The target is the large ribosomal subunit protein uL29 from Candidatus Terrybacteria.

Target sequence: MNTGLIMDIGDIRGKGDKELLSDLHDQREALRSARFELAAGRKKNIRAIREIRQTIAKMLTVLAERHRSA

Starting nanobody, numbered sequentially along the chain: QVQLQESGGGLVQAGGSLRLSCAKSGRTSGINAMGWFRQAPGKEREFVAAIKLNGGSTNYADSVKGRFTILRDKGMNTAYLQMNSLEPEDTAVYYCAASVLNSLRADSFVFWGQGTQVTVSS

Co-folded model of the target and the binder:
């Protein structure tokens, strides 16, 4: 349920580089918004912050693998 | 940054119906779910309904199941909340929300609209 429902590495590997970089940007924007909400007293989104960070990490891993293969 | 704009709020009598719309604009490609929350005076903002933009899975709060329906336009930037059998307890400011996570949990929504007032009179 938790991390298995976010976006698995297989879904990420199915994206082209252009789409993946665009999605990474959107994940970073979401992280900024979630952290702003948390600082404003919304403790309810701590799990979402962790899940967004995990998604970003997976995206960066795939991008790094692709740069090595190129 | 995604921008969310609600519309369709207003005054309606008990037993009536109302349909809210939320348009997303700006940078929207990474948005995977949209939802609706509401906040009555003196209460915390509470989850109402959410829908995944891919596949159309939905989640509803127990208090609105069978009365409210969340819908989306195909491939579009708009979500709708059809509200039927409205009761005075449904009176609240209704907020559109969006998530980059593929999740319908309330805590997954991190982008918010400005809200639209719904008032249900007896």
């Amino acid at each position: 349920m938790n991390t298995g429902l976010i976006m698995d590495i297989g879904d990420i590997r199915g994206k082209g580089d252009k789409e993946l970089l665009s999605d990474l940007h959107d994940q970073r924007e979401a992280l900024r918004s979630a952290r702003f909400e948390l600082a404003a007293g919304r403790k309810k989104n701590i799990r979402a912050i962790r899940e967004i960070r995990q998604t970003i990490a997976k995206m960066l891993t795939v991008l790094a693998e692709r740069h090595r293969s190129a | 940054q995604v921008q969310l704009q609600e519309s369709g709020g207003g005054l309606v009598q008990a037993g009536g119906s109302l349909r809210l719309s939320c348009a997303k604009s700006g940078r929207t490609s990474g948005i995977n779910a949209m939802g609706w929350f509401r906040q009555a005076p003196g209460k915390e903002r509470e989850f109402v309904a959410a829908i995944k933009l891919n596949g159309g899975s939905t989640n509803y709060a127990d208090s609105v199941k069978g009365r409210f329906t969340i819908l989306r336009d195909k491939g579009m930037n708009t979500a709708y909340l059809q509200m039927n059998s409205l009761e005075p307890e449904d009176t609240a400011v209704y907020y559109c929300a969006a998530s980059v996570l593929n999740s319908l949990r309330a805590d997954s929504f991190v982008f918010w609209g400005q809200g639209t007032q719904v008032t249900v009179s007896s």

Every structure here, and every change in binding, was computed by a model that scores predicted interfaces; nothing was measured.

## Trial 1: V100I and S108G

The first mutant carried two mutations in CDR3, V100I and S108G, and was compared with the starting design, which served as the baseline. Together they were predicted to weaken binding by a large margin, so the baseline stayed as it was. In the baseline, V100 lay against the target's Q27, A30 and I52, and its backbone hydrogen-bonded to Q27. S108 made only slight contact with A48. The mutant's interface could not be modelled reliably, so the new contacts are unknown. Isoleucine is slightly larger than valine and may have been too bulky for this spot, but the pair does not show which mutation did the harm.

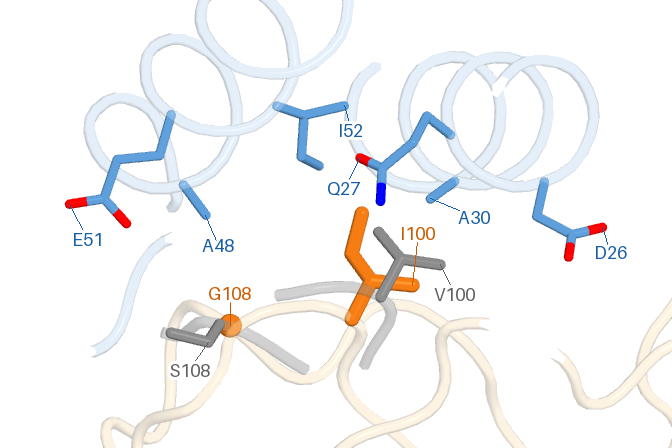
V100I and S108G near target residues Q27, A30, A48 and I52, with the old side chains in gray, the new ones in orange and the target in blue. Only one of the repeated predictions is pictured each time, with dashes for its possible hydrogen bonds; only those that persist from model to model count as bonds in the text.

## Trial 2: L101N and D107N

This mutant combined L101N and D107N, both in CDR3. It was predicted to bind far more weakly than the baseline, which was kept. L101 had rested its greasy side chain on A48, E51 and I52 of a target helix, while D107 sat at the edge of K44, N45, R47 and A48 with little contact. No dependable placement was obtained for either asparagine. A likely contributor is polarity: asparagine is a poor substitute for leucine beside A48 and I52. The share due to D107N cannot be separated here.

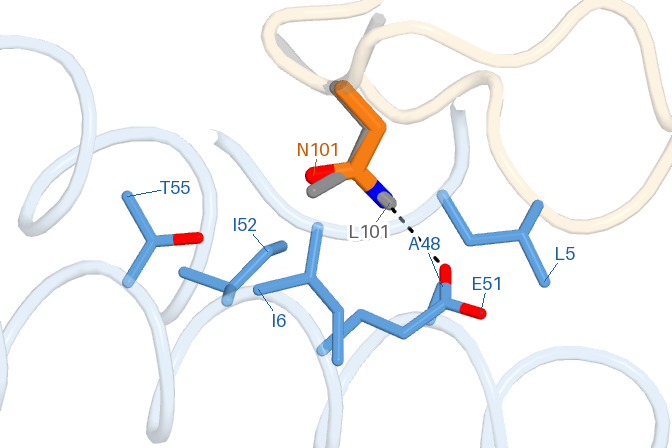
L101N beside target residues A48, E51 and I52.

## Trial 3: G30P

G30P, a single mutation in CDR1, was predicted to weaken binding, and the baseline was retained. G30 has no side chain to offer; its contribution was a backbone hydrogen bond to the target's D26. The model did not settle on a position for P30, so the fate of that bond is uncertain. Proline's ring restricts the backbone, whereas glycine leaves it flexible, and this may have disturbed the contact with D26.

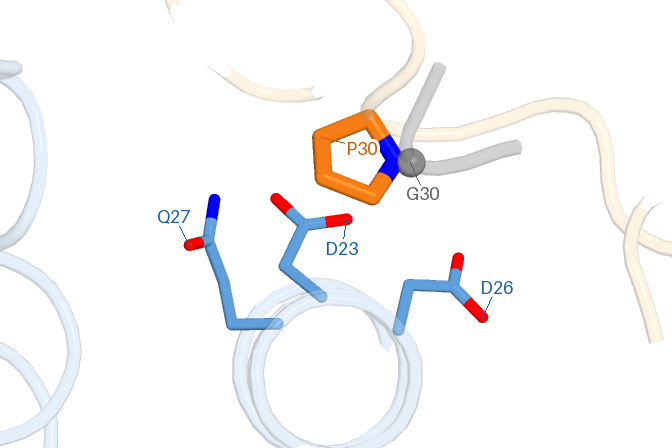
G30P near target residues D23, D26 and Q27.

## Trial 4: S29F and R105S

Here S29F in CDR1 was joined with R105S in CDR3. The mutant was predicted to weaken binding greatly, leaving the baseline in place. S29 had hydrogen-bonded to S22 and D26. R105 had formed a salt bridge with E51 while lying against R47, a neighbor of like charge. The mutant's contacts could not be predicted with any assurance. Serine is short and uncharged, so it could not have replaced the salt bridge to E51, which may explain part of the loss. The effect of S29F remained hidden within the pair.

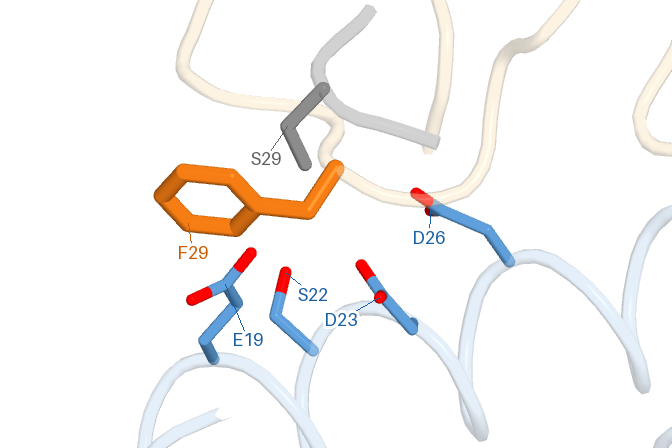
S29F near target residues E19, S22, D23 and D26.

## Trial 5: R105D and S108K

The next mutant paired R105D with S108K, both in CDR3. Binding was predicted to weaken, and the baseline did not change. The baseline's R105 had its salt bridge with E51 and its contact with R47; S108 had only a light touch on A48. Neither new side chain was placed reliably. Aspartate carries the same negative charge as E51, so a favorable pairing there was probably exchanged for repulsion. S108K may have added to the loss, but this pair cannot tell.

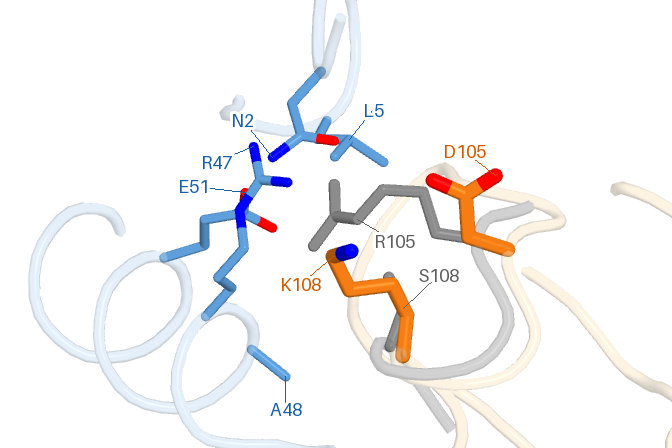
R105D and S108K near target residues R47, A48 and E51.

## Trial 6: V110A

V110A, alone in CDR3, was predicted to leave binding about unchanged, so it was not carried forward. V110 had rested on A30 and A34, with a backbone hydrogen bond to S33. A110 kept that bond and the contact with A30 but no longer reached A34, as expected of a smaller side chain. Elsewhere, V100 gained contact with D26, while S29 lost its hydrogen bond to D26 and the framework residue E44 lost its salt bridge with K44. These shifts had little net effect in the prediction.

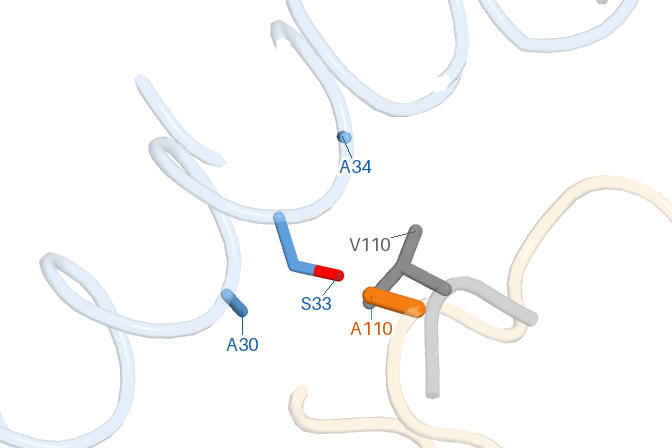
V110A beside target residues A30, S33 and A34.

## Trial 7: L101V

L101V was tested by itself in CDR3 and was predicted to weaken binding; the baseline was kept. Leucine had spread over A48, E51 and I52. The model gave no trustworthy position for V101. Valine is just as greasy as leucine but shorter, so the loss probably reflects reduced reach across this helix surface. That inference also fits the earlier mutant with L101N, in which the side chain was polar as well.

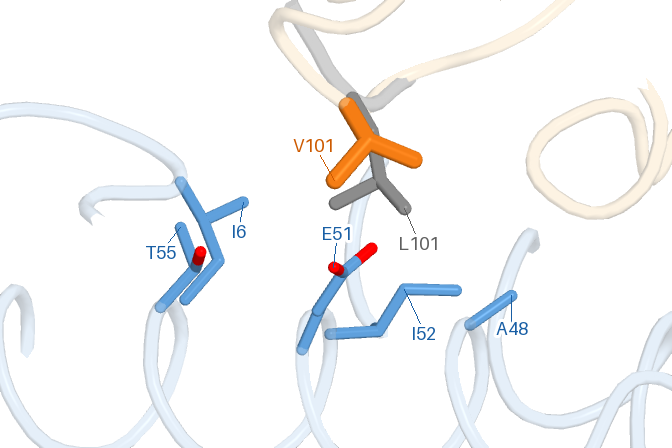
L101V beside target residues A48, E51 and I52.

## Trial 8: D107Y and S108N

Two neighboring CDR3 residues changed in this mutant, D107Y and S108N. The pair was predicted to weaken binding, and the baseline stood. D107 had skirted K44, N45, R47 and A48, and S108 had grazed A48. Where Y107 and N108 would sit was not resolved. Tyrosine is far larger than aspartate, so crowding is possible, but nothing in the contacts confirms it or assigns the loss to one mutation.

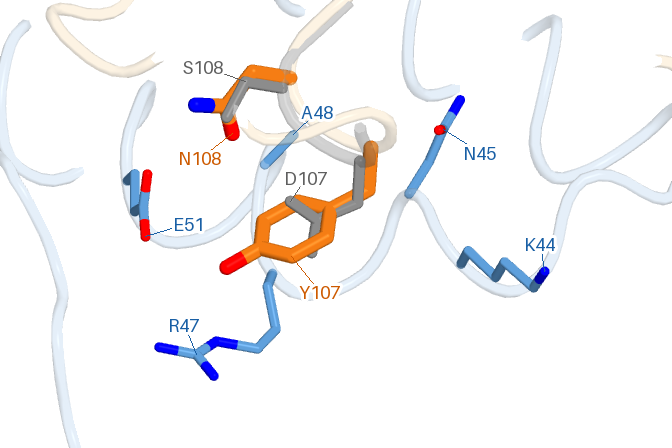
D107Y and S108N near target residues K44, N45, R47 and A48.

## Trial 9: V100I and D107E

V100I returned, now paired with D107E. This mutant was predicted to weaken binding by a large margin, and it did not displace the baseline. V100 had contacted Q27, A30 and I52 and hydrogen-bonded to Q27 through its backbone; D107 had sat lightly near K44 and its neighbors. Again the mutant's interface was too uncertain to read. V100I had now appeared in two strongly weakened pairs, which makes it suspect, perhaps because of its added bulk. It had still not been tested alone.

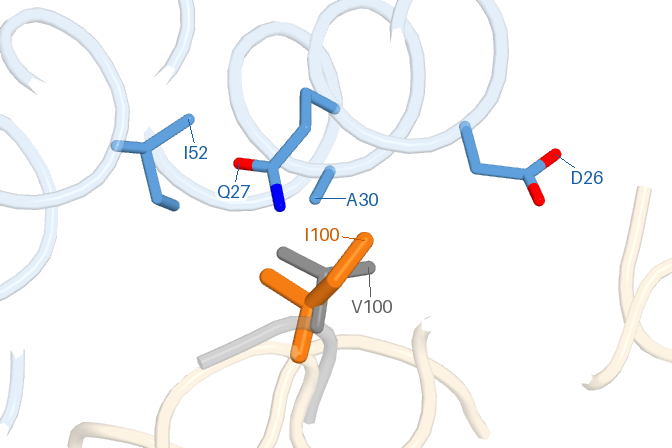
V100I near target residues D26, Q27, A30 and I52.

## Trial 10: G30N and S108W

This mutant joined G30N in CDR1 to S108W in CDR3. It was predicted to weaken binding, so the baseline remained. G30 had supplied its backbone hydrogen bond to D26, and S108 had made slight contact with A48. The model could not fix either new residue against the target. Tryptophan is much bulkier than serine and may not have been accommodated near A48, though G30N could equally have contributed.

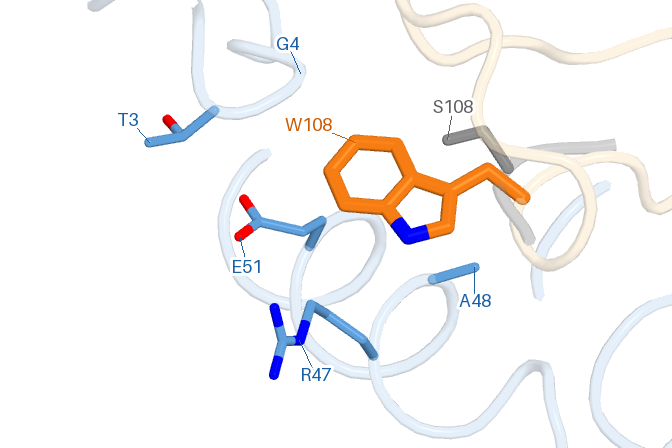
S108W near target residues G4, R47, A48 and E51.

## Trial 11: S29F

S29F was now tried alone and was predicted to make almost no difference to binding; the baseline was unchanged. The serine's hydrogen bonds to S22 and D26 gave way to a phenylalanine lying against S22, with a backbone hydrogen bond to D26. R27 also lost its salt bridge with D26. New aromatic contact may have offset the polar losses. Because S29F alone cost little, R105S probably caused most of the large loss when the two were combined.

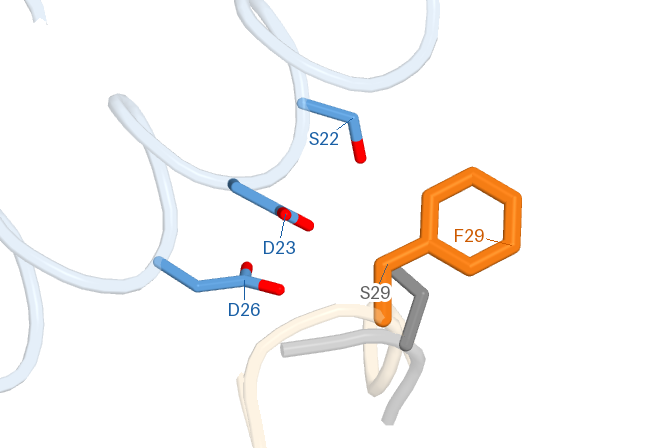
S29F near target residues S22, D23 and D26.

## Trial 12: N32L

N32L, a single mutation in CDR1, was predicted to strengthen binding, and the mutant became the new baseline. N32 had made only slight contact with M7, in a loop of the target. L32 showed no lasting contact with the target at all, so the contacts do not explain the gain. A greasy leucine would be expected to suit the neighborhood of M7 better than a polar asparagine, but that is an inference from chemistry alone.

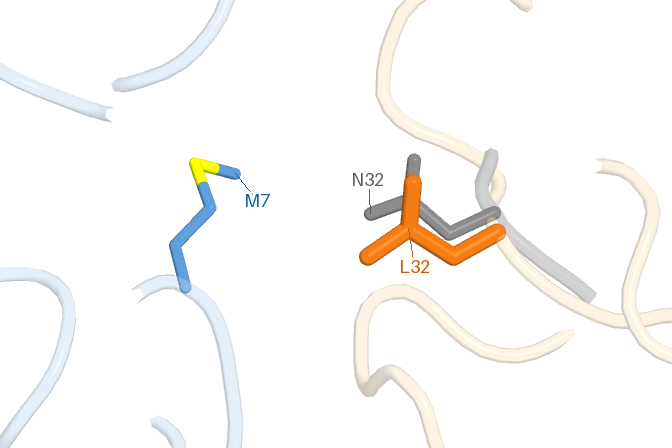
N32L near target residue M7.

## Trial 13: D107N

D107N was then tested alone on the L32 baseline. It was predicted to weaken binding, and the baseline was kept. D107 had only skirted K44, N45, R47 and A48. N107 seemed to do more: its side chain hydrogen-bonded to the backbone of K44 and lay against that residue, while S29 gained a hydrogen bond to D23. The contacts therefore do not account for the predicted loss.

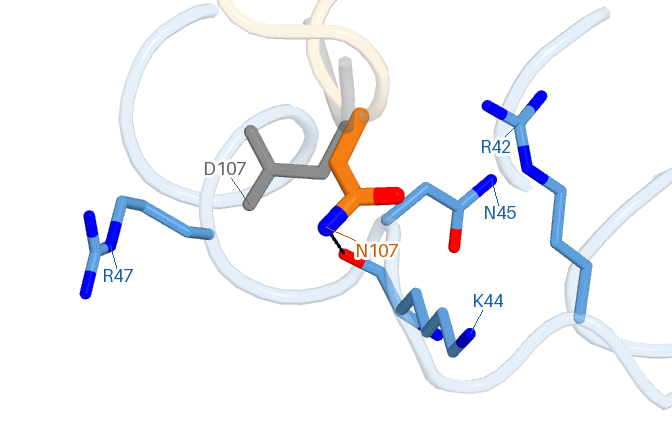
D107N near target residues K44, N45 and R47.

## Trial 14: I31M and V110F

This mutant paired I31M in CDR1 with V110F in CDR3. It was predicted to strengthen binding and became the baseline. I31 had made no lasting contact, whereas M31 lay against D26. V110 had touched A30 and A34; F110 covered A30, S33, A34, E37, N45, A48 and I52, though the backbone hydrogen bond to S33 was gone. L32 now rested on M7, and S29 gained a hydrogen bond to D23. G30's backbone bond moved from D26 to D23, and R27 lost its bond to the backbone of S22. The large aromatic ring of F110 probably helped by covering more of the surface, but I31M may share the credit.

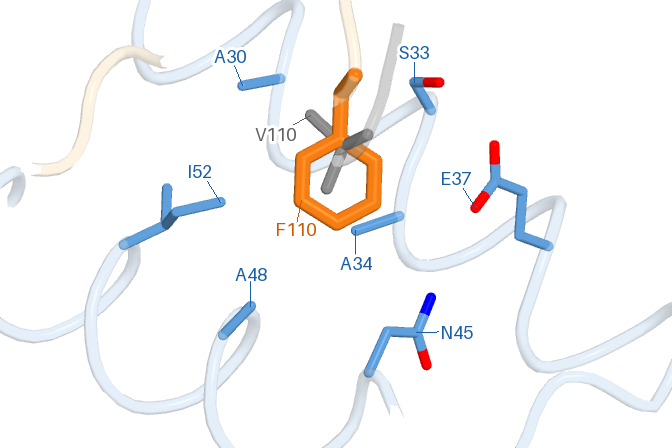
V110F among target residues A30, S33, A34, E37, A48 and I52.

## Trial 15: R27H and D107N

R27H in CDR1 was combined with D107N in CDR3. The pair was predicted to strengthen binding, and the mutant replaced the baseline. R27 had lain against H25 and D26, with a salt bridge to D26. H27 instead rested on S22 and hydrogen-bonded to both the side chain and the backbone of D23. N107 again hydrogen-bonded to the backbone of K44, and it lay against K44 and N45. Since D107N alone had been predicted to weaken an earlier baseline, R27H may account for the gain; alternatively, D107N may behave differently in this altered interface.

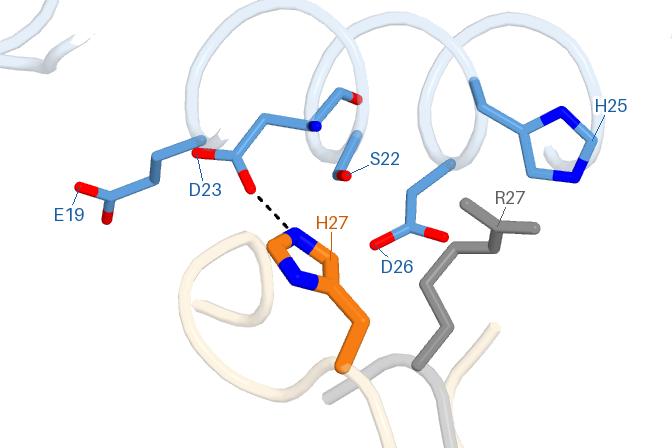
R27H near target residues S22, D23, H25 and D26.

## Trial 16: G30S and F110L

The next mutant carried G30S in CDR1 and F110L in CDR3. It was predicted to weaken binding, and the baseline was retained. S30 kept the backbone hydrogen bond to D23 and added contacts with D23 and D26, including a hydrogen bond to D26. L110 still touched A30, S33 and A34 but lost E37, A48 and I52. V100's backbone bond to Q27 and N107's contact with K44 also disappeared. The smaller, nonaromatic leucine probably covered too little surface, although G30S cannot be cleared of blame.

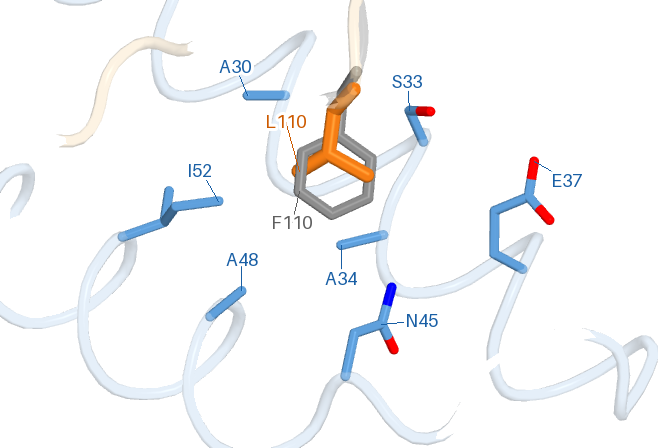
F110L among target residues A30, S33, A34, E37, A48 and I52.

## Trial 17: L32Y and F111V

The last mutant combined L32Y in CDR1 with F111V in CDR3. It was predicted to weaken binding greatly, so the baseline held. L32 had rested on M7; Y32 hydrogen-bonded to K15 and D23 instead. F111 had covered D26, E29 and A30, while V111 kept no lasting contact, plausibly because valine is much smaller. H27 gained a hydrogen bond to S22, and V100 gained contact with I52. Against that, F110 lost A30, and the backbone bond between N102 and L5 was broken. The separate costs of the two mutations are unknown.

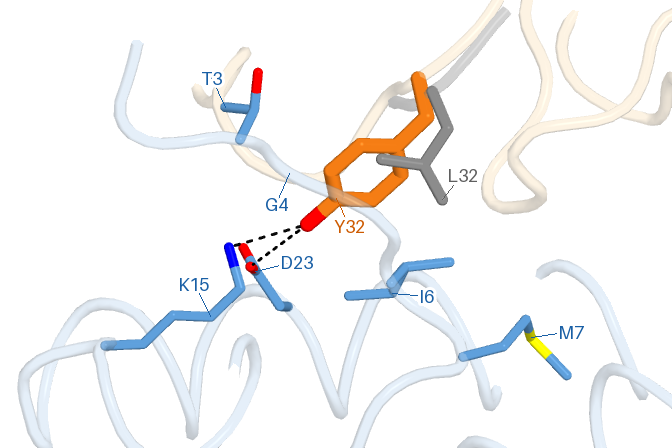
L32Y near target residues M7, K15 and D23.

## The best design

The best design was the mutant from trial 15, which carried R27H, I31M, N32L, D107N and V110F. Its binding was predicted to be far stronger than that of the starting design, and its modelled interface was confident.

Final sequence: QVQLQESGGGLVQAGGSLRLSCAKSGHTSGMLAMGWFRQAPGKEREFVAAIKLNGGSTNYADSVKGRFTILRDKGMNTAYLQMNSLEPEDTAVYYCAASVLNSLRANSFFFWGQGTQVTVSS

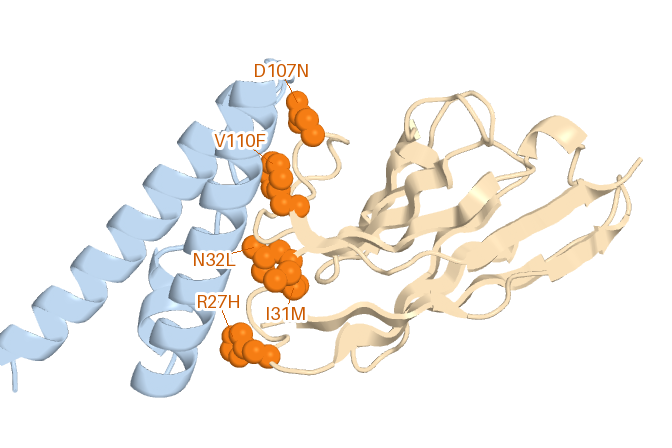
The whole final complex, with the target in pale blue, the binder in pale orange and the side chains that differ from the start as orange spheres.

## What this target wants from a binder

The predictions favor a greasy CDR3 surface set against the target's helices. L101 should stay leucine: shortening it to valine was costly by itself, and the pair containing asparagine did far worse. At position 110, a large aromatic side chain is favored for covering A30, A34, A48 and I52. Alanine matched valine there, and leucine appeared in a weakened pair. Keeping F111 and V100 is also prudent, since F111V and V100I occurred only in strongly weakened pairs.

R105 is best kept positive, facing E51. Both replacements fell in weakened pairs, and the S29F result points to R105S as the main cost in one of them.

In CDR1, leucine at position 32 is favored near M7. M31 and H27 are promising beside D26 and D23, but each arrived with a partner. G30 should remain glycine: proline was unfavorable alone, and asparagine and serine both came in weakened pairs. Position 29 tolerated phenylalanine.

Position 107 depends on context, as asparagine was unfavorable alone yet part of the best design. S108 is best left alone: glycine, lysine, asparagine and tryptophan all appeared in weakened pairs, though none was tested singly. Overall, the predictions advise against trimming the greasy contacts, removing the charge that faces E51 or stiffening G30.